# Fitting a nanobody to a basic face of the ribonuclease P protein

A surface rich in arginine and lysine poses an awkward problem for a binder. Its long, charged side chains are flexible and well hydrated, so covering them has a cost that complementary charge, hydrogen bonds or close packing must repay. The site here, on the ribonuclease P protein component from Eubacteriales, mixed such residues with aromatic and aliphatic ones across helices, strands and loops.

Target sequence: MKVLDVLKKNKDYGRVCRRGKSVADRHIVMYFLDNNLGRCRYGFAVSRKIRSAVRRNRARRLLREACRLNKEKFPEGYDFVFMARRDMTDLKCQQVEESILKLLKRAEINRS

Starting nanobody: QVQLQESGGGLVQAGGSLRLSCTASGRTSSLLAMGWFRQAPGKEREFVATVMLIAGITDYADSVKGRFTISRDNAKNTVYLQMNSLKPEDTAVYYCAARLLPEGVVVGNYDYWGQGTQVTVSS

Folding the sequences together gives this model.
């Protein structure tokens, strides 16, 4: 069973979003920042335009699951924050996975 | 293209308060983040506070935590910096900065900067 190392502190989210590079498509913003840990950590955030608690929780779960299922495709040594944009709430898990993988490729940090 | 206009700077006694504002105009529909940086004479520009506009994530420099608060007007592309318990060390030119959504490209820095507003804290 694949397990993600999740960012828990608001300070870590703020640092990654402030200092990290970013890339986006219409569904997701991905922030990423080199760390000195030799492993990846993952943060998940949701647009303020998604107001329903149920929809916000679903968006967060979709992001987390898409990362978990594709953990081997991430480079080591990065902190990530994935932010769900408004348009993401209607996507299926596979569409979220495809978006994340394309963002990794655009950032030139994907594992081949 | 985005233009940033700061206001609210001035002279205040130590222990006092000021509220800075920054309004973004132009192509503001794709703003990702707005924030404040400052530069004191003879020093490098330093981070003060930022807010990620999509998710509302905030971040602060350690030197201002508990004294400064960044907020935004829900109806406008305006952010505020409430500065309380001001110290002479807070004297600087304060710059508003903004990042756009990086649709299709990787972006690492703030793209737009205001002209700055002077804050002077007298002892």
């Amino acid at each position: 069973m694949k397990v993600l190392d999740v960012l828990k502190k608001n300070k870590d989210y703020g640092r990654v979003c402030r200092r990290g590079k970013s890339v986006a498509d219409r569904h997701i913003v991905m922030y990423f920042l080199d760390n000195n840990l030799g492993r990846c950590r993952y943060g998940f955030a949701v647009s303020r335009k998604i107001r329903s608690a149920v929809r916000r929780n679903r968006a967060r779960r979709l992001l987390r699951e898409a990362c978990r299922l594709n953990k081997e495709k991430f480079p080591e040594g990065y902190d990530f924050v994935f932010m769900a944009r408004r348009d993401m709430t209607d996507l299926k898990c596979q569409q979220v996975e495809e978006s994340i993988l394309k963002l990794l490729k655009r950032a030139e940090i994907n594992r081949s | 293209q985005v233009q940033l206009q700061e206001s609210g700077g001035g002279l205040v006694q130590a222990g006092g308060s000021l509220r800075l504002s920054c309004t973004a105009s132009g192509r503001t529909s794709s703003l990702l983040a707005m924030g404040w940086f400052r530069q004191a004479p003879g020093k490098e520009r330093e981070f003060v506070a930022t807010v990620m506009l999509i998710a509302g994530i905030t971040d602060y420099a350690d030197s201002v935590k508990g004294r400064f608060t960044i907020s935004r007007d829900n109806a406008k592309n305006t952010v505020y910096l409430q500065m309380n318990s001001l110290k002479p060390e807070d004297t600087a030119v304060y710059y508003c900065a903004a990042r756009l959504l990086p649709e299709g490209v990787v972006v690492g820095n703030y793209d737009y900067w205001g002209q700055g507003t002077q804050v002077t804290v007298s002892s």

Every structure, gain and loss described here came from calculation, not from experiment. Residues are numbered sequentially along each chain, without an antibody numbering scheme.

In the starting model, the nanobody's CDR2 reached from the helix carrying target Y13, C17 and R18 across to target M83 and R48. CDR3 ran beside the target strand containing S22, while CDR1 touched target V29 and Y31. Each trial edited the current lead and was compared with it.

## Trial 1: L53S + V105F

L53S + V105F gave a large predicted loss. Binder L53 in CDR2 had only grazed target R48, and binder V105 in CDR3 had grazed target S22 and V23. The variant could not be placed reliably, and those faint contacts did not explain why.

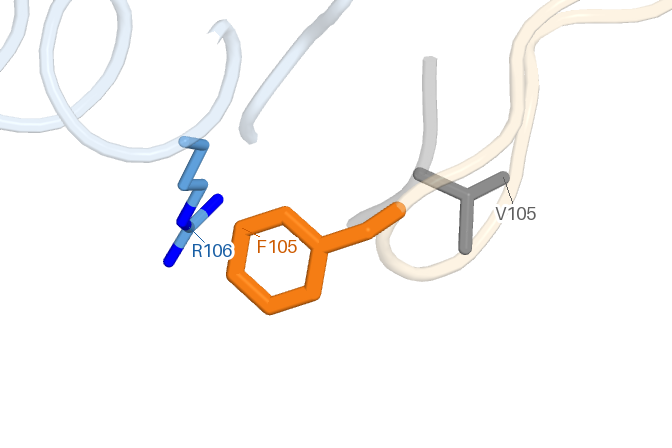
V105F near target R106, with the variant laid onto the earlier design's pose; close-ups show old side chains in gray, new ones in orange and target residues in blue. Here and below, any dashes link polar atoms that lie close in one sampled model; the discussion ignores those that don't recur across predictions.

## Trial 2: G56D + V105R

G56D + V105R improved the modelled interface, and both edits entered the current lead. Position 56 in CDR2 stayed in marginal contact with target R48, as did position 105 with target S22 and V23. Elsewhere, binder D59 gained packing against target R18, while binder R99 lost a hydrogen bond to the target G20 backbone. An aspartate near an arginine plausibly helped, but neither edit was tested alone.

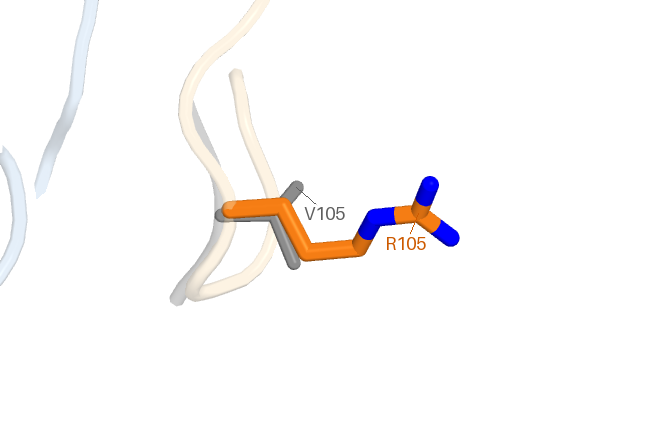
V105R, with no target residue close enough to be drawn.

## Trial 3: V106T + V107W

The calculation strongly disfavored V106T + V107W. In CDR3, V106 had rested against target K21, V23 and A107, and V107 had hydrogen-bonded to target S22 through its backbone. Both replacements hardly reached the target. Binder R99 regained its bond to target G20, but the loop's hold on the strand had apparently loosened.

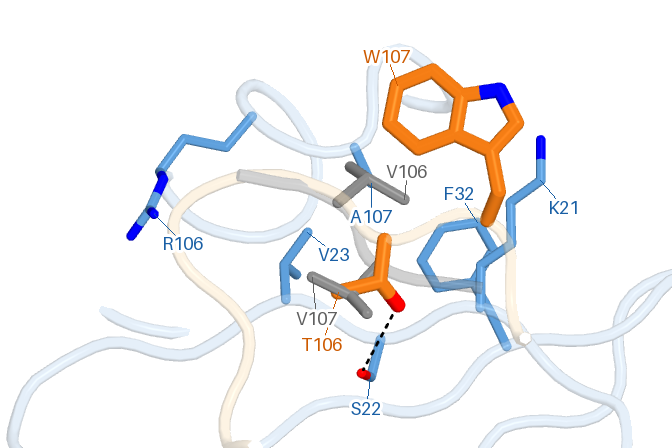
V106T + V107W beside target K21, S22, V23, F32, R106 and A107.

## Trial 4: I54T + V106H

With I54T + V106H, the modelled interface deteriorated sharply. T54 in CDR2 kept isoleucine's contact with target M83 and its backbone bond to target R48, but traded packing on target S47 for a hydrogen bond. H106 retained only target K21, and binder A55 lost target M83. Making these nonpolar positions polar may have cost more than new contacts repaid.

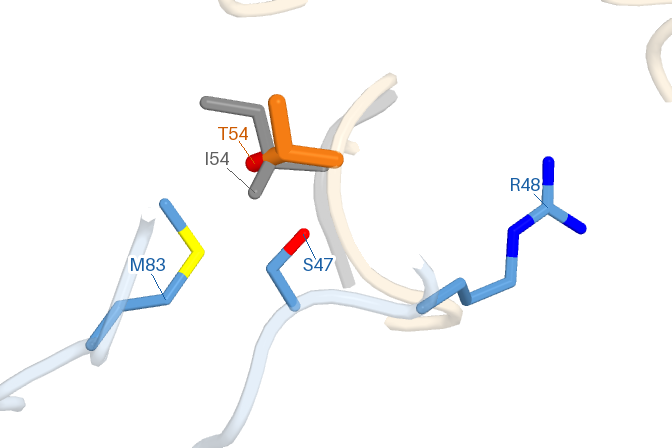
I54T among target S47, R48 and M83.

## Trial 5: R99K

R99K brought a predicted gain and was carried forward. The CDR3 arginine had hydrogen-bonded to the backbone of target C17 and R18, whereas lysine merely brushed that region. Binder V107 also lost a hydrogen bond to target S22. The contacts did not explain the gain, though a slimmer side chain may have been easier to accommodate there.

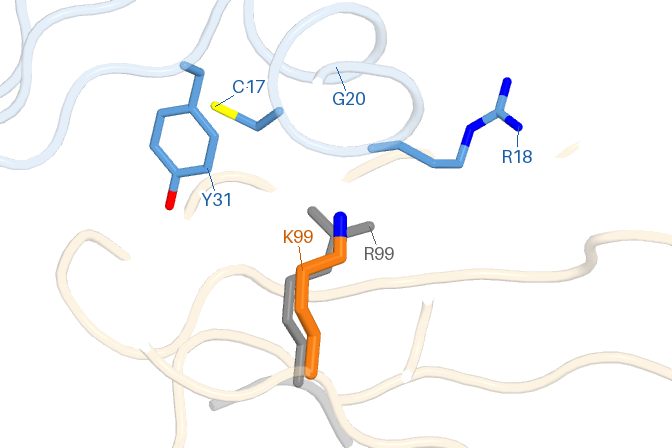
R99K near target C17, R18, G20 and Y31.

## Trial 6: D59R + P102S

D59R + P102S was predicted to be highly deleterious, and no dependable pose emerged. D59 in CDR2 had formed a salt bridge with target R18, and P102 in CDR3 had lain against target S22, V23 and A24. Reversing the charge probably introduced repulsion, although losing proline's packing and rigidity could also have mattered.

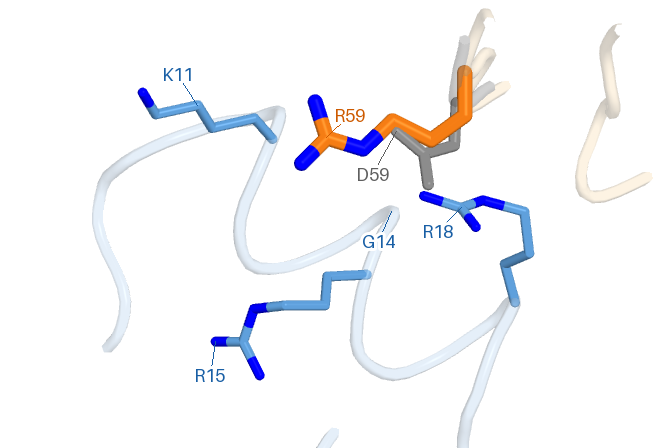
D59R with target K11, G14, R15 and R18.

## Trial 7: V107L

The calculation disfavored V107L. Leucine preserved the backbone-to-backbone bond with target S22 and even restored the other hydrogen bond to it, so the contacts did not account for the loss. Valine's β-branching may better support an extended backbone beside the target strand.

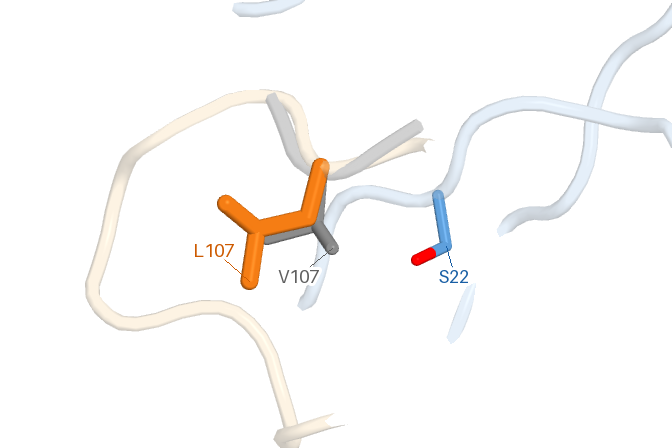
V107L beside target S22.

## Trial 8: D59M + K99L

A large predicted loss followed D59M + K99L, leaving the binding mode uncertain. Binder K99 had made little contact, while D59 had packed against target G14 and R18 and paired with the arginine's charge. Methionine cannot form that salt bridge, which made it the likelier cause, though the edits were not separated.

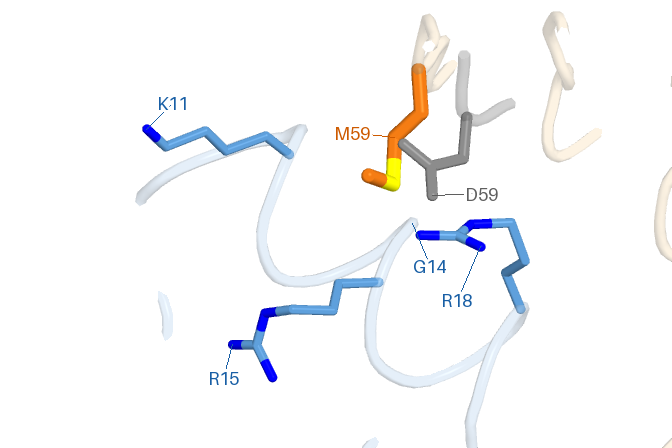
D59M facing target K11, G14, R15 and R18.

## Trial 9: A55H + R105F

The modelled interface deteriorated severely with A55H + R105F. A55 in CDR2 had sat against target M83, and binder R105 had skimmed target S22 and V23. The variant had no trustworthy pose. Histidine may have crowded the alanine's site, but phenylalanine at 105 had also accompanied the loss in trial 1.

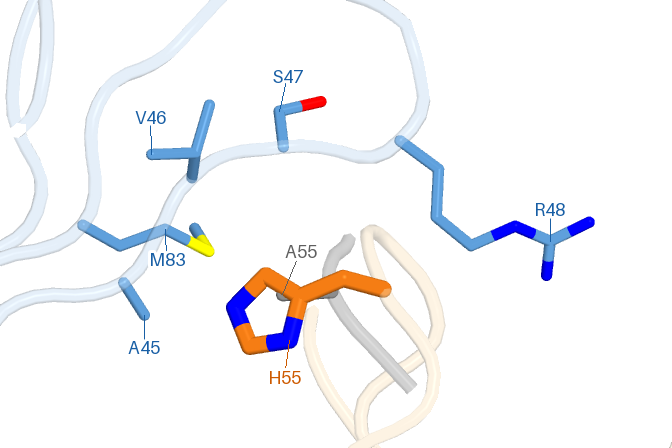
A55H near target A45, V46, S47, R48 and M83.

## Trial 10: V106Y

V106Y was strongly disfavored by the calculation. In the current lead, binder V106 nestled against target K21, F32 and A107, whereas tyrosine only grazed target K21 and S22. A new salt bridge between binder R105 and target E108 did not compensate. The ring was probably too large for the valine's niche.

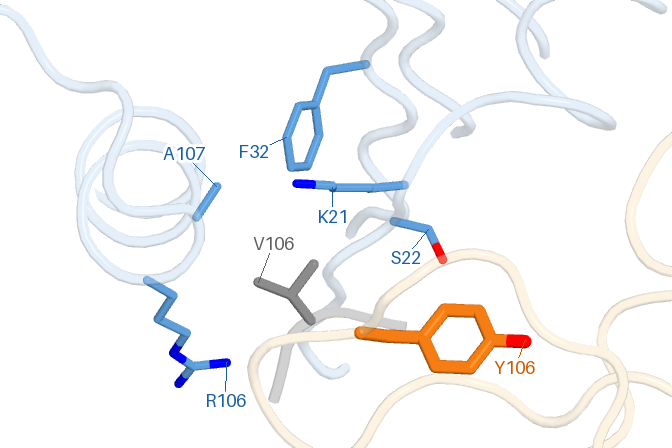
V106Y with target K21, S22, F32, R106 and A107.

## Trial 11: I57T

I57T produced a large predicted loss. The CDR2 isoleucine had packed against target Y13 and C17, and with threonine the complex could not be modelled with confidence. Threonine keeps the β-branch but is shorter and polar, suggesting that this patch of helix needed nonpolar cover.

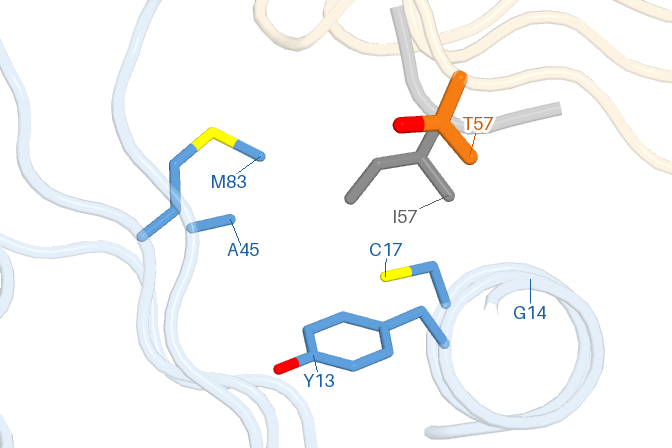
I57T among target Y13, G14, C17, A45 and M83.

## Trial 12: D59E

D59E was predicted to be deleterious. Glutamate kept the packing against target G14 and R18 and the salt bridge, but nearby binder I57 lost target C17. Charge alone seemed insufficient, and the extra methylene may have displaced CDR2.

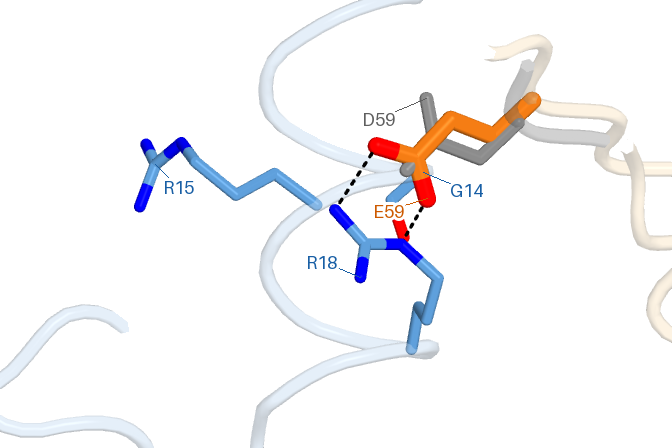
D59E beside target G14, R15 and R18.

## Trial 13: V106T

V106T alone gave a predicted loss. Threonine held on to target K21 and F32 but lost target A107. Because it nearly matches valine in shape, the likely cost was putting a hydroxyl where a methyl had packed. The loss was milder than in trial 3, where V107W had accompanied it on an earlier lead.

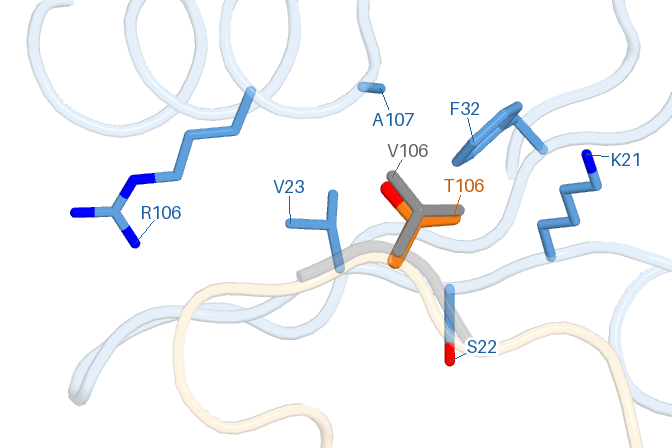
V106T with target K21, S22, V23, F32, R106 and A107.

## Trial 14: M52N

M52N yielded a large predicted gain and joined the current lead. The CDR2 methionine had leaned on target C17 and Y31. Asparagine instead hydrogen-bonded to Y31 and packed against target M83, while binder V106 picked up target V23. A short amide with a polar partner apparently suited this spot better than a long, flexible thioether.

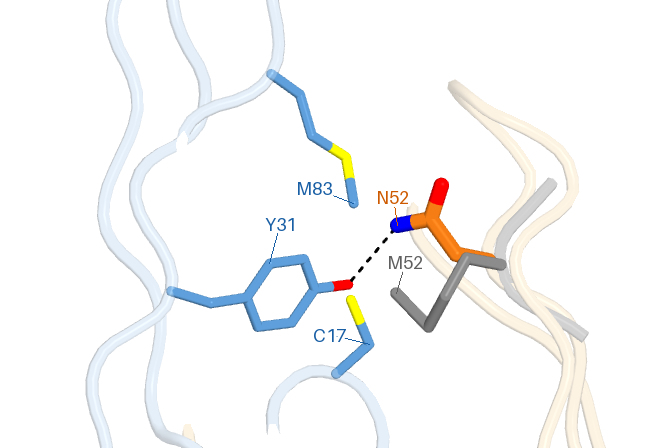
M52N among target C17, Y31 and M83.

## Trial 15: I57W + V106L

I57W + V106L was predicted to be strongly deleterious. Tryptophan kept target Y13 and C17 and added A45, V81 and M83. Leucine kept target K21 and V23 and added F32 and A107. The wider contacts did not explain the loss, though either larger side chain might have strained the fit.

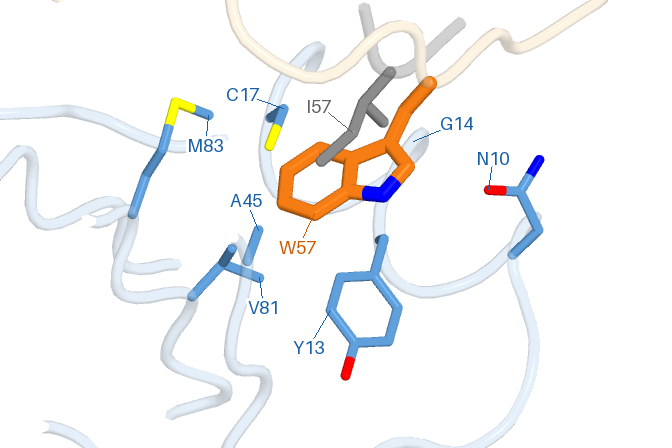
I57W with target N10, Y13, G14, C17, A45, V81 and M83.

## Trial 16: L32W + L101Y

The modelled interface deteriorated with L32W + L101Y. In CDR1, tryptophan extended leucine's contact with target Y31 to S22 and V29, and hydrogen-bonded to Y31. In CDR3, position 101 left target R85 to pack against target A24 and bond to its backbone. Binder P102 lost target S22 and A24, so the rings may have won their contacts at its expense.

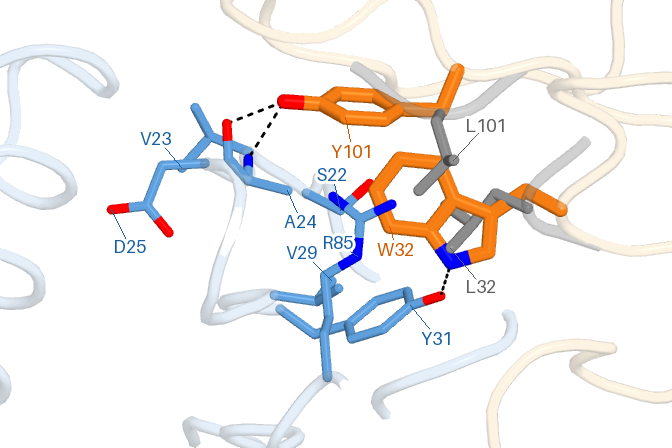
L32W + L101Y near target S22, V23, A24, D25, V29, Y31 and R85.

## Trial 17: E103W

E103W was predicted to be neutral and was not kept. The CDR3 glutamate had no stable partner, whereas tryptophan lay against target D25, R26 and R85. Binder L101 lost R85 in turn, so the changes may have cancelled out.

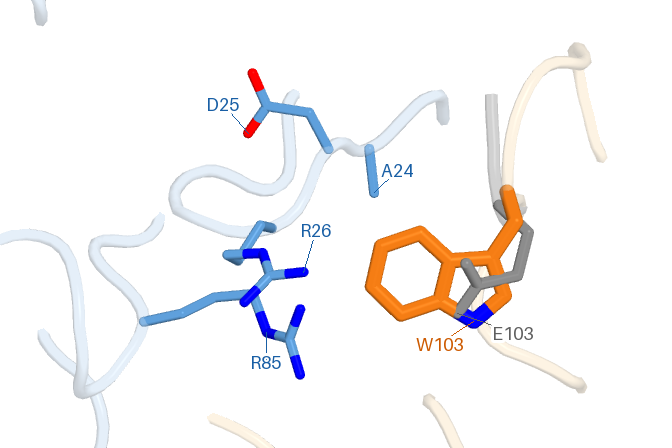
E103W beside target A24, D25, R26 and R85.

## Trial 18: T58N + P102F

T58N + P102F left the modelled interface essentially unchanged, and the current lead stood. Position 58 in CDR2 remained at the fringe of target G14. F102 gave up proline's contacts with target S22, V23 and A24, but binder L101 gained A24 and binder E103 gained target D25 and R26. That rearrangement may have offset the lost packing.

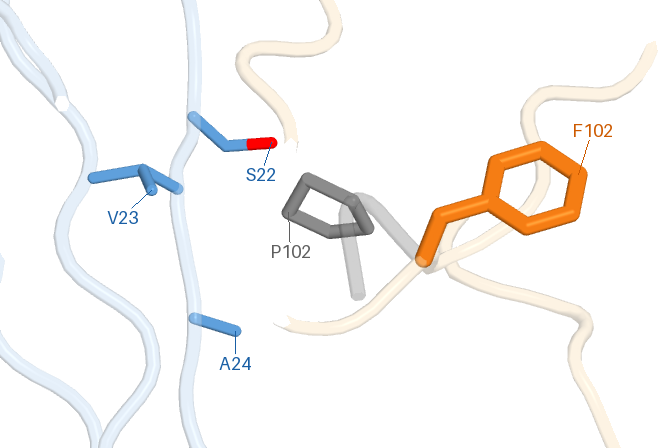
P102F with target S22, V23 and A24.

## The final design: M52N + G56D + R99K + V105R

The best design was the one from trial 14, a large predicted gain over the start. In its confidently modelled interface, binder D56 formed a salt bridge with target R48.

Final nanobody: QVQLQESGGGLVQAGGSLRLSCTASGRTSSLLAMGWFRQAPGKEREFVATVNLIADITDYADSVKGRFTISRDNAKNTVYLQMNSLKPEDTAVYYCAAKLLPEGRVVGNYDYWGQGTQVTVSS

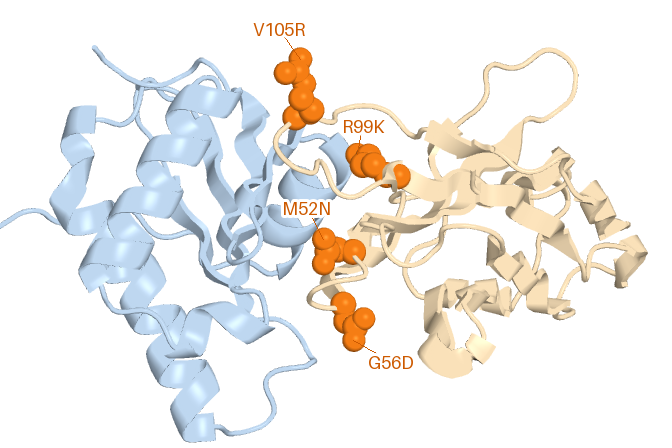
The final complex, with the target in pale blue, the binder in pale orange and side chains that differ from the start as orange spheres.

## What this target wants from a binder

In CDR2, the predictions favored asparagine at 52 to hydrogen-bond with target Y31, and isoleucine at 57 to cover target Y13 and C17. They favored aspartate at 59 against target R18, where even glutamate fell short. Binder I54 and A55 packed against target M83, and D56 met target R48, although these positions were only ever edited in pairs.

In CDR3, the predictions favored valine at 106 for compact nonpolar packing, and valine at 107, whose backbone paired with target S22. Lysine was preferred to arginine at 99. Positions 102 and 103 appeared more tolerant.

The calculations argued against removing the negative charge at 59, and against polar or bulkier side chains at 57 and 106. They also cautioned against adding large residues merely to touch more of the target: every variant that introduced an aromatic ring was predicted to be neutral or deleterious.